The target is a DUF4160 domain-containing protein from Halolamina, possibly a single domain of the full protein. The binding site spans several strands and their neighbouring loops, mixing charged and hydrophobic side chains. The binder is an antibody Fv, numbered sequentially along each chain.

Target sequence: MATKQSQSDSRVGEFSINTQLHGHADGPEHVHVEISPVDRQTHMAIVAAGVDGRYSFDFRYTNGTVDVQKAYAEGMREPIDELPNWMDCVRERVENEMGA

Starting design: VH: DVQLQESGPSLVKPSQTLSLTCSVTGDSITSNVWSWIRKFPGNRLEYMGYVDYEGNTYYNPSLKSRISITRDTSKNQYYLDLNSVTTEDTATYYCANRYQLYWGQGTLVTVSA VL: DIVLTQSPATLSVTPGNSVSLSCRASQSVFNWFHWYQQKSHESPRLLIKYALIRASGIPSRFSGSGSGTDFTLSINSVETEDFGMYFCQQENDPPYTFGGGTKLEIK

Structure prediction before any mutation:
């Protein structure tokens, strides 16, 4: 069960999610996500998936949609072209957190 | 609020095992990644390793054969064991978590004969 | 290992003036990069996470910039409580490493 935590100065939202309960049988069970503003238009999601590592993606939120601008995976030398498939449920949950 | 508190002996003799405990309150040990970090005299920081929420570990290769990080979920604690210490292991030892990047108070361990 | 080089080693400033502290990585760490403050006899306190994001409770006079290999911590209108050590850290490539620190002291 995800727990939402908000602090007054720097965070939009925070939650945990089990990707296997959202259609991703090979995905991580324990994913922690924190959403923070970077500037007026852009936010950053930090996604911690245990031994699967950490990911970040910068996104814009318009008309209920999360539009990913750049994404990184811990340990990679270049921005990643695609987020893992299980990240789909994370993005959907981020859209819900942003609309709240 | 999450609190991390290191405990253990402040003095250890060379060749012995340095054993420290990190007691965690305000968060479950199974809900984060828990690290040990040390600061040597002269302000050099070294990342030692971590244990994740599945109990898997990472160890800095410089410490590989000497370090063990374990946890006891019923006590909400995790531990550092560093074997075969020398005076070069004298440092302040910190526990820390990954998601909040919060550090404990630190405990000075002196290795001396 | 990724080497983080902080400069200057010591920075003397009169309270009220602004400063910038530099940290350079030997190879790209993207945004897996953090700034900490450590005062005497205290644990490190997180200031800026993921290069750009101010940690909760940190005054707005602190800001981070940069990505990749070149990172800057800026402090506008330094206050007396800001004097101490500042460390950078990377978490992109194990072993995770720290810079050697910048000492911020009163001029």

All structures and effects described here come from a predictive model, not measurement, and real binding may differ. Each mutant is compared with the template, meaning the best design so far.

## Light-chain position 32

The first mutant has phenylalanine in place of light-chain Trp32, which packs against target Arg54, Tyr55, Ser56, Tyr72, Ala73 and Glu74. With this mutation, predicted binding is enhanced, and the mutant becomes the template.

Phenylalanine touches the same residues, but the pose shifts. Heavy-chain Tyr50 and Asp52 reach the target around Val51, while light-chain Gln27 loses a hydrogen bond to target Arg77. The smaller ring may let the antibody settle more comfortably.

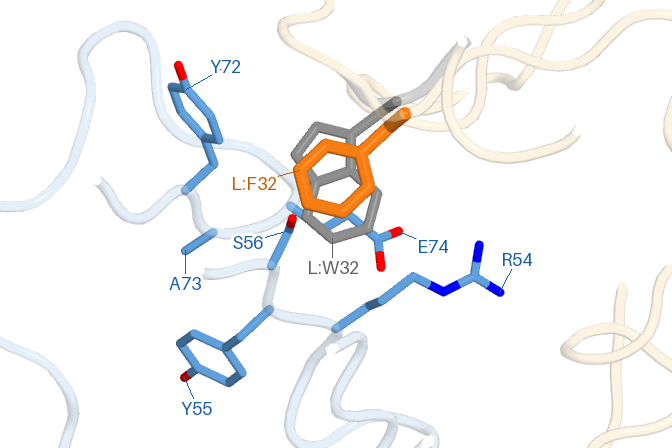
Phenylalanine in place of light-chain Trp32 near target Arg54, Tyr72 and Glu74, with the old side chain gray, the new one orange and target residues blue. Only one of the repeated predictions is pictured each time, with dashes for its possible hydrogen bonds; the text counts only contacts that most of the models share.

## Light-chain position 92

Tyrosine goes in place of light-chain Asn92, which hydrogen-bonds to the backbone of target Gly75 through both its side chain and its backbone. As a result, predicted affinity falls sharply.

The mutant cannot be placed reliably on the target. A bulky ring probably does not fit where a small amide reaches the backbone.

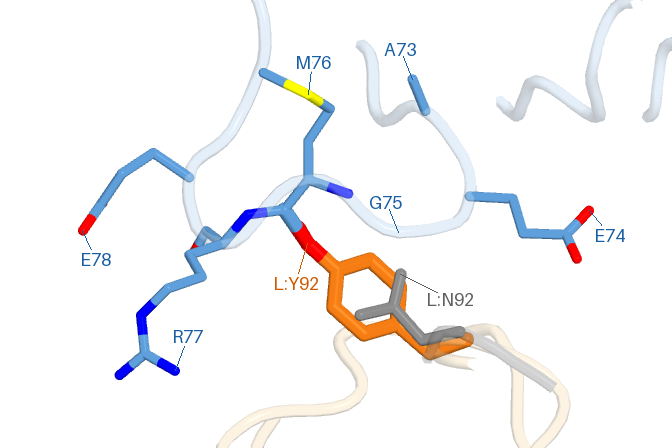
Tyrosine in place of light-chain Asn92, beside the target stretch from Ala73 to Glu78.

## Light-chain position 96

Glutamate goes in place of light-chain Tyr96, which packs against target Glu74 and hydrogen-bonds to it. This mutant is predicted to underperform the template.

The new carboxylate lies near Glu74, and heavy-chain Tyr50 and Asp52 lose their contacts around target Val51. Trading a hydrogen bond for charge repulsion is a likely cause.

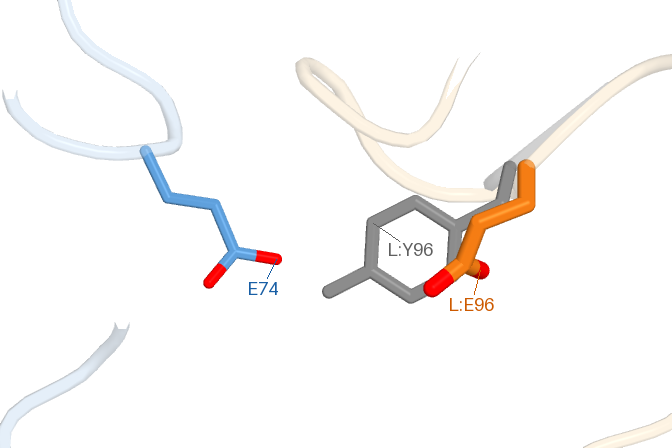
Glutamate in place of light-chain Tyr96, with target Glu74.

## Light-chain position 91

Arginine goes in place of light-chain Glu91, the salt-bridge partner of target Arg54. The modelled interaction loses much of its strength relative to the template.

No dependable pose emerges. Reversing the charge presumably turns an attraction into a clash between positive side chains.

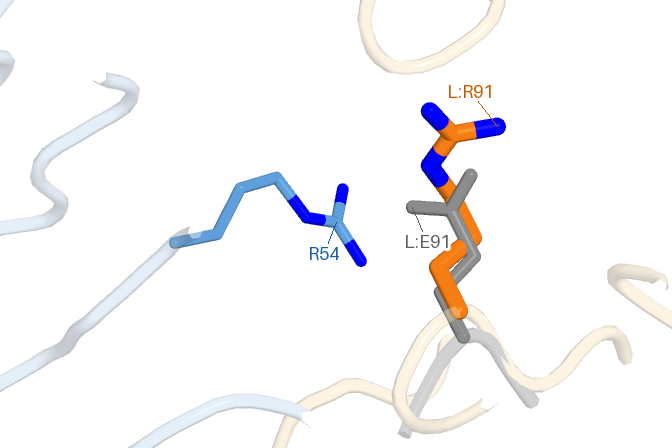
Arginine in place of light-chain Glu91, with target Arg54.

## Heavy-chain 32 and 53, light-chain 31 and 93

The heavy chain takes glycine in place of Asn32, which has no stable contact, and leucine in place of Tyr53, which rests on target His30, Ala49 and Gly50. The light chain takes arginine in place of Asn31, which touches target Ser56 and Tyr72, and tyrosine in place of Asp93, which pairs with target Arg77. When these mutations are introduced, predicted binding improves, and all four are carried forward.

Light-chain Arg31 forms a salt bridge with target Asp58 and packs on Met44 and Tyr72. Light-chain Tyr93 lies along the target loop from Gly75 to Arg77, hydrogen-bonding to its backbone. Heavy-chain Leu53 keeps target His30 and Gly50, while Gly32 stays out of contact. The new light-chain contacts may explain the gain, but no mutation can be credited alone.

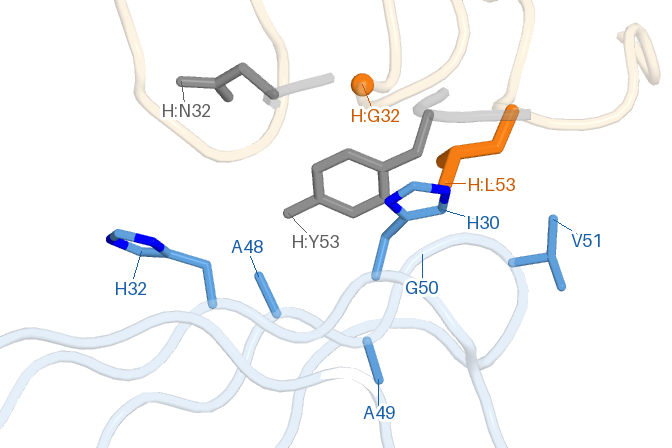
Leucine in place of heavy-chain Tyr53 and glycine in place of heavy-chain Asn32, near target His30, Gly50 and Val51.

## Light-chain position 96 again

Aspartate goes in place of light-chain Tyr96, which now only grazes target Glu74. In its presence, predicted binding is diminished.

Aspartate makes no lasting contact, the pose shifts, and heavy-chain Asp52 and Tyr99 lose packing. Both acids tried here remove a ring and add negative charge on the side facing Glu74, and either effect could be responsible.

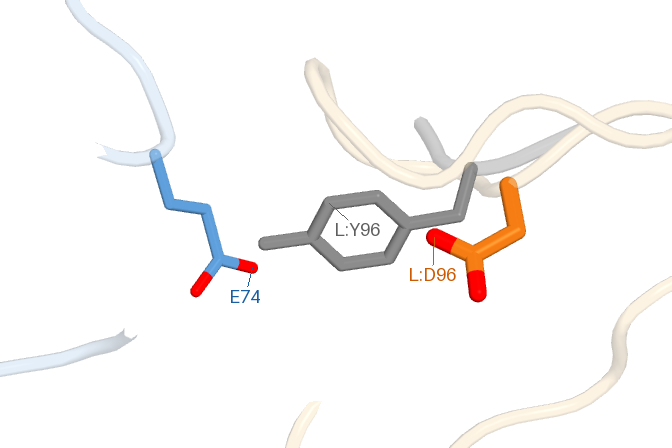
Aspartate in place of light-chain Tyr96, with target Glu74.

## Light-chain 30, 32, 53 and 54

This mutant has valine in place of light-chain Phe30 and lysine in place of light-chain Phe32, rings that flank target Tyr72. It also has tyrosine in place of light-chain Ile53, which touches target Ser36, and tryptophan in place of light-chain Arg54, which brushes the target's N-terminal segment. As a result, expected affinity drops steeply.

The model finds no convincing pose. Losing both rings is a plausible cause, though the mutations cannot be separated.

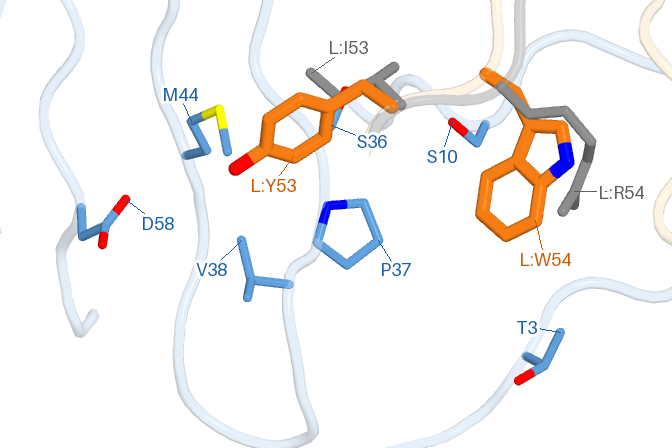
Tyrosine in place of light-chain Ile53 and tryptophan in place of light-chain Arg54, overlaid on the template's pose near target Ser10, Ser36 and Met44.

## Heavy-chain 52 and 53, light-chain 49 and 53

The heavy chain takes threonine in place of Asp52, which touches target Val51, and tyrosine in place of Leu53, which touches target His30 and Gly50. The light chain takes leucine in place of both Lys49, the salt-bridge partner of target Glu34, and Ile53, which touches target Ser36. This mutant is predicted to fall far short of the template.

Both position 53 residues keep their contacts, but heavy-chain Thr52 leaves Val51, and light-chain Leu49 packs on target Gln7 instead of pairing with Glu34. The lost salt bridge is a suspect, although it is not tested alone.

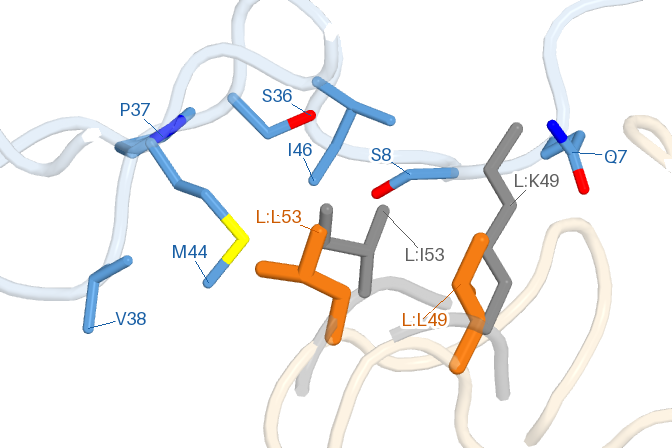
Leucine in place of light-chain Ile53 and Lys49, near target Gln7, Ser36 and Met44.

## Light-chain position 52

Valine goes in place of light-chain Leu52, which packs on target Val38 and Met44. The modelled interaction keeps roughly the strength of the template, which is retained.

Valine reaches Val38 but not Met44, suggesting that this hydrophobic patch tolerates a shorter side chain.

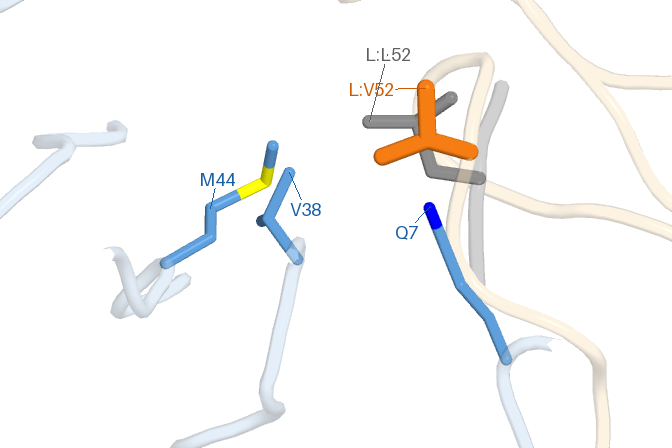
Valine in place of light-chain Leu52, near target Val38 and Met44.

## Heavy-chain position 98

Histidine goes in place of heavy-chain Arg98, which forms a salt bridge with target Glu74 while lying near the like-charged target Arg54. When it is introduced, predicted binding is greatly weakened.

Histidine hydrogen-bonds to Arg54, and light-chain Tyr96 to Glu74, but the salt bridge is gone. That charge pair seems to be worth more than relief from the nearby repulsion.

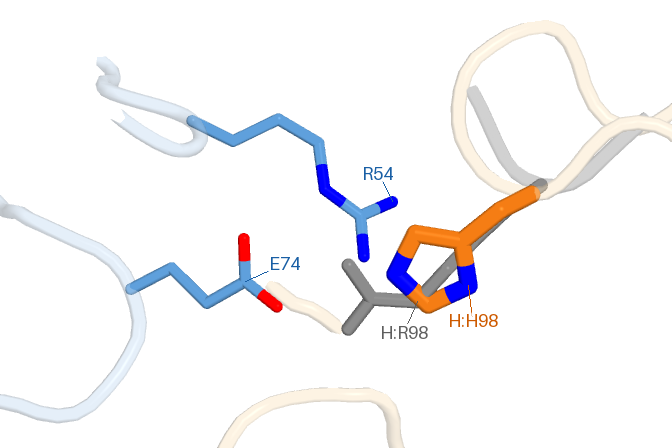
Histidine in place of heavy-chain Arg98, with target Arg54 and Glu74.

## Heavy-chain position 52

Glycine goes in place of heavy-chain Asp52, which rests against target Val51. In its presence, modelled binding is diminished.

That contact disappears, along with some packing by heavy-chain Tyr99 and light-chain Tyr50 and Leu52. Aspartate may help steady the wider interface.

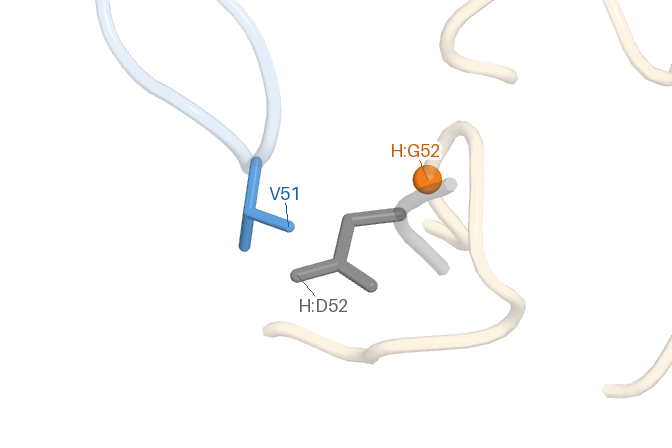
Glycine in place of heavy-chain Asp52, with target Val51.

## Heavy-chain 100, light-chain 30, 31 and 93

Lysine goes in place of heavy-chain Gln100, which skims target His32 and Glu34. The light chain takes valine in place of Phe30, which covers target Tyr72 and Arg77 to Pro79, histidine in place of Arg31, the partner of target Asp58, and aspartate in place of Tyr93, which lines the target's Gly75 loop. As a result, predicted affinity decreases.

Heavy-chain Lys100 finds no stable partner. Light-chain Val30 misses Glu78 and Pro79, His31 keeps only Met44, and Asp93 exchanges loop packing for a salt bridge with Arg77. Thinner packing and the lost Asp58 pairing probably outweigh that bridge.

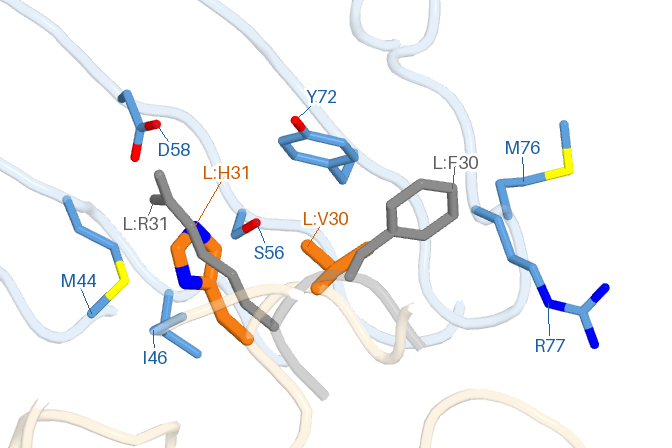
Valine in place of light-chain Phe30 and histidine in place of light-chain Arg31, near target Met44, Asp58, Tyr72 and Arg77.

## Heavy-chain 52, light-chain 32, 52 and 91

Valine goes in place of heavy-chain Asp52, beside target Val51. The light chain takes glycine in place of Leu52, beside target Val38 and Met44, along with glutamine in place of Phe32 and tyrosine in place of Glu91, both neighbours of target Arg54. This mutant is expected to bind far less well than the template.

Its pose is uncertain. As with arginine at light-chain 91, the salt bridge to Arg54 cannot form, but the other mutations may share the blame.

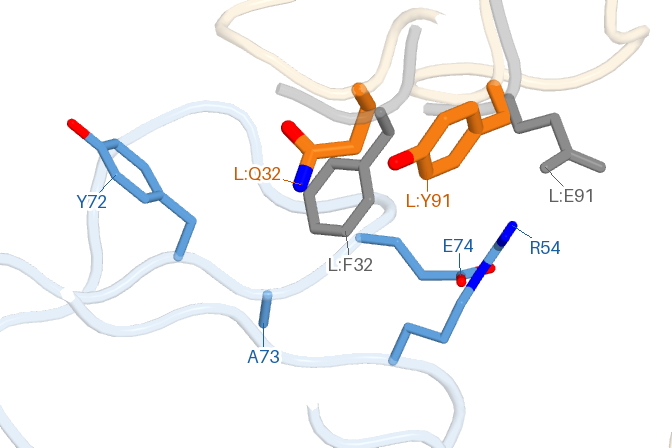
Glutamine in place of light-chain Phe32 and tyrosine in place of light-chain Glu91, overlaid on the template's pose near target Arg54, Tyr72 and Glu74.

## Light-chain position 29

Alanine goes in place of light-chain Val29, which has no sustained contact with the target. The modelled interaction gains strength, and this mutant becomes the template.

Alanine makes no contact either, but light-chain Phe32 now packs on target Tyr55, and light-chain Tyr93 gains a hydrogen bond to target Arg77. The effect is presumably indirect, perhaps an adjustment of the loop carrying Phe32.

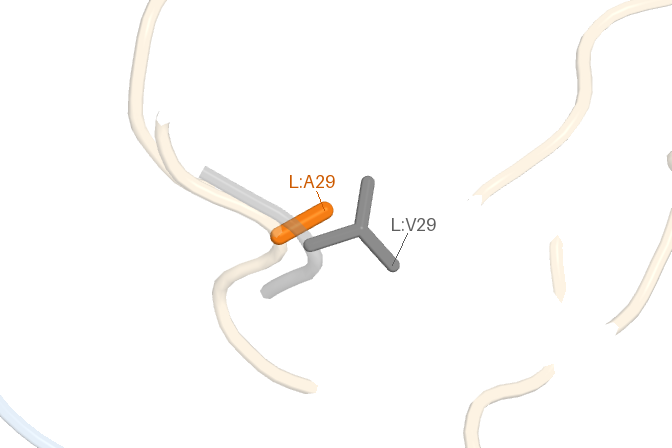
Alanine in place of light-chain Val29, with no target residue near enough to show.

## Light-chain position 27

Arginine goes in place of light-chain Gln27, which hydrogen-bonds to target Arg77. When it is introduced, predicted binding is essentially unchanged, and the template stays.

The arginine sits near the like-charged Arg77, and light-chain Tyr93 loses some contacts. These changes do not explain why the cost is negligible.

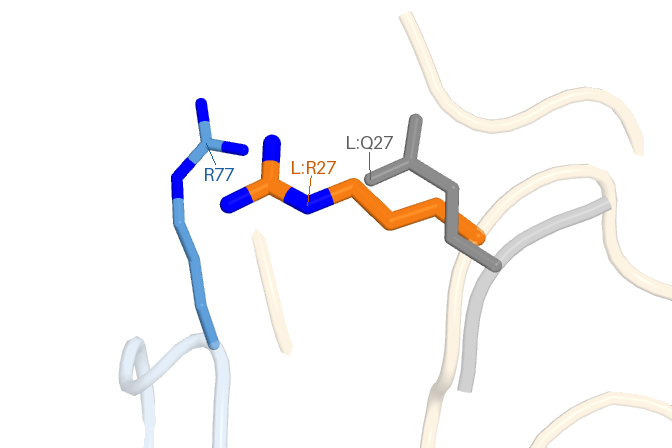
Arginine in place of light-chain Gln27, with target Arg77.

## The resulting design

The best design overall carries heavy-chain Gly32 and Leu53 with light-chain Ala29, Arg31, Phe32 and Tyr93. It is predicted to bind far better than the starting design, with a confidently modelled interface.

Final design: VH: DVQLQESGPSLVKPSQTLSLTCSVTGDSITSGVWSWIRKFPGNRLEYMGYVDLEGNTYYNPSLKSRISITRDTSKNQYYLDLNSVTTEDTATYYCANRYQLYWGQGTLVTVSA VL: DIVLTQSPATLSVTPGNSVSLSCRASQSAFRFFHWYQQKSHESPRLLIKYALIRASGIPSRFSGSGSGTDFTLSINSVETEDFGMYFCQQENYPPYTFGGGTKLEIK

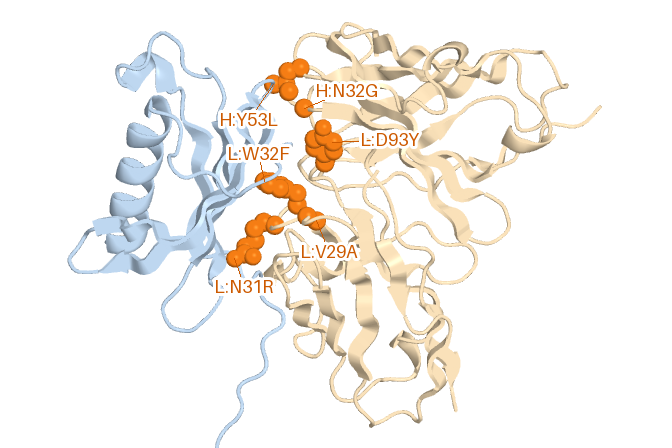
The whole final complex, with the target pale blue, the binder pale orange and side chains that differ from the start as orange spheres.

## What this target wants

The predictions favor complementary charges at the centre of the site: light-chain Glu91 for target Arg54, and heavy-chain Arg98 for target Glu74. Light-chain Arg31 and Lys49, paired with target Asp58 and Glu34, also appear useful, though neither is tested alone.

Around these pairs, the predictions favor phenylalanine over tryptophan at light-chain 32, a small amide at light-chain 92 against the target's Gly75 backbone, and aspartate at heavy-chain 52 against target Val51. Alanine is preferred to valine at light-chain 29, behind the interface. Rings at light-chain 30 and 93 seem to suit the target loop around Arg77, on evidence from combined mutations. Light-chain 27 and 52 show some tolerance.

The changes to avoid, according to the model, are acids at light-chain 96, a bulky ring at light-chain 92, glycine at heavy-chain 52 and loss of either central salt bridge.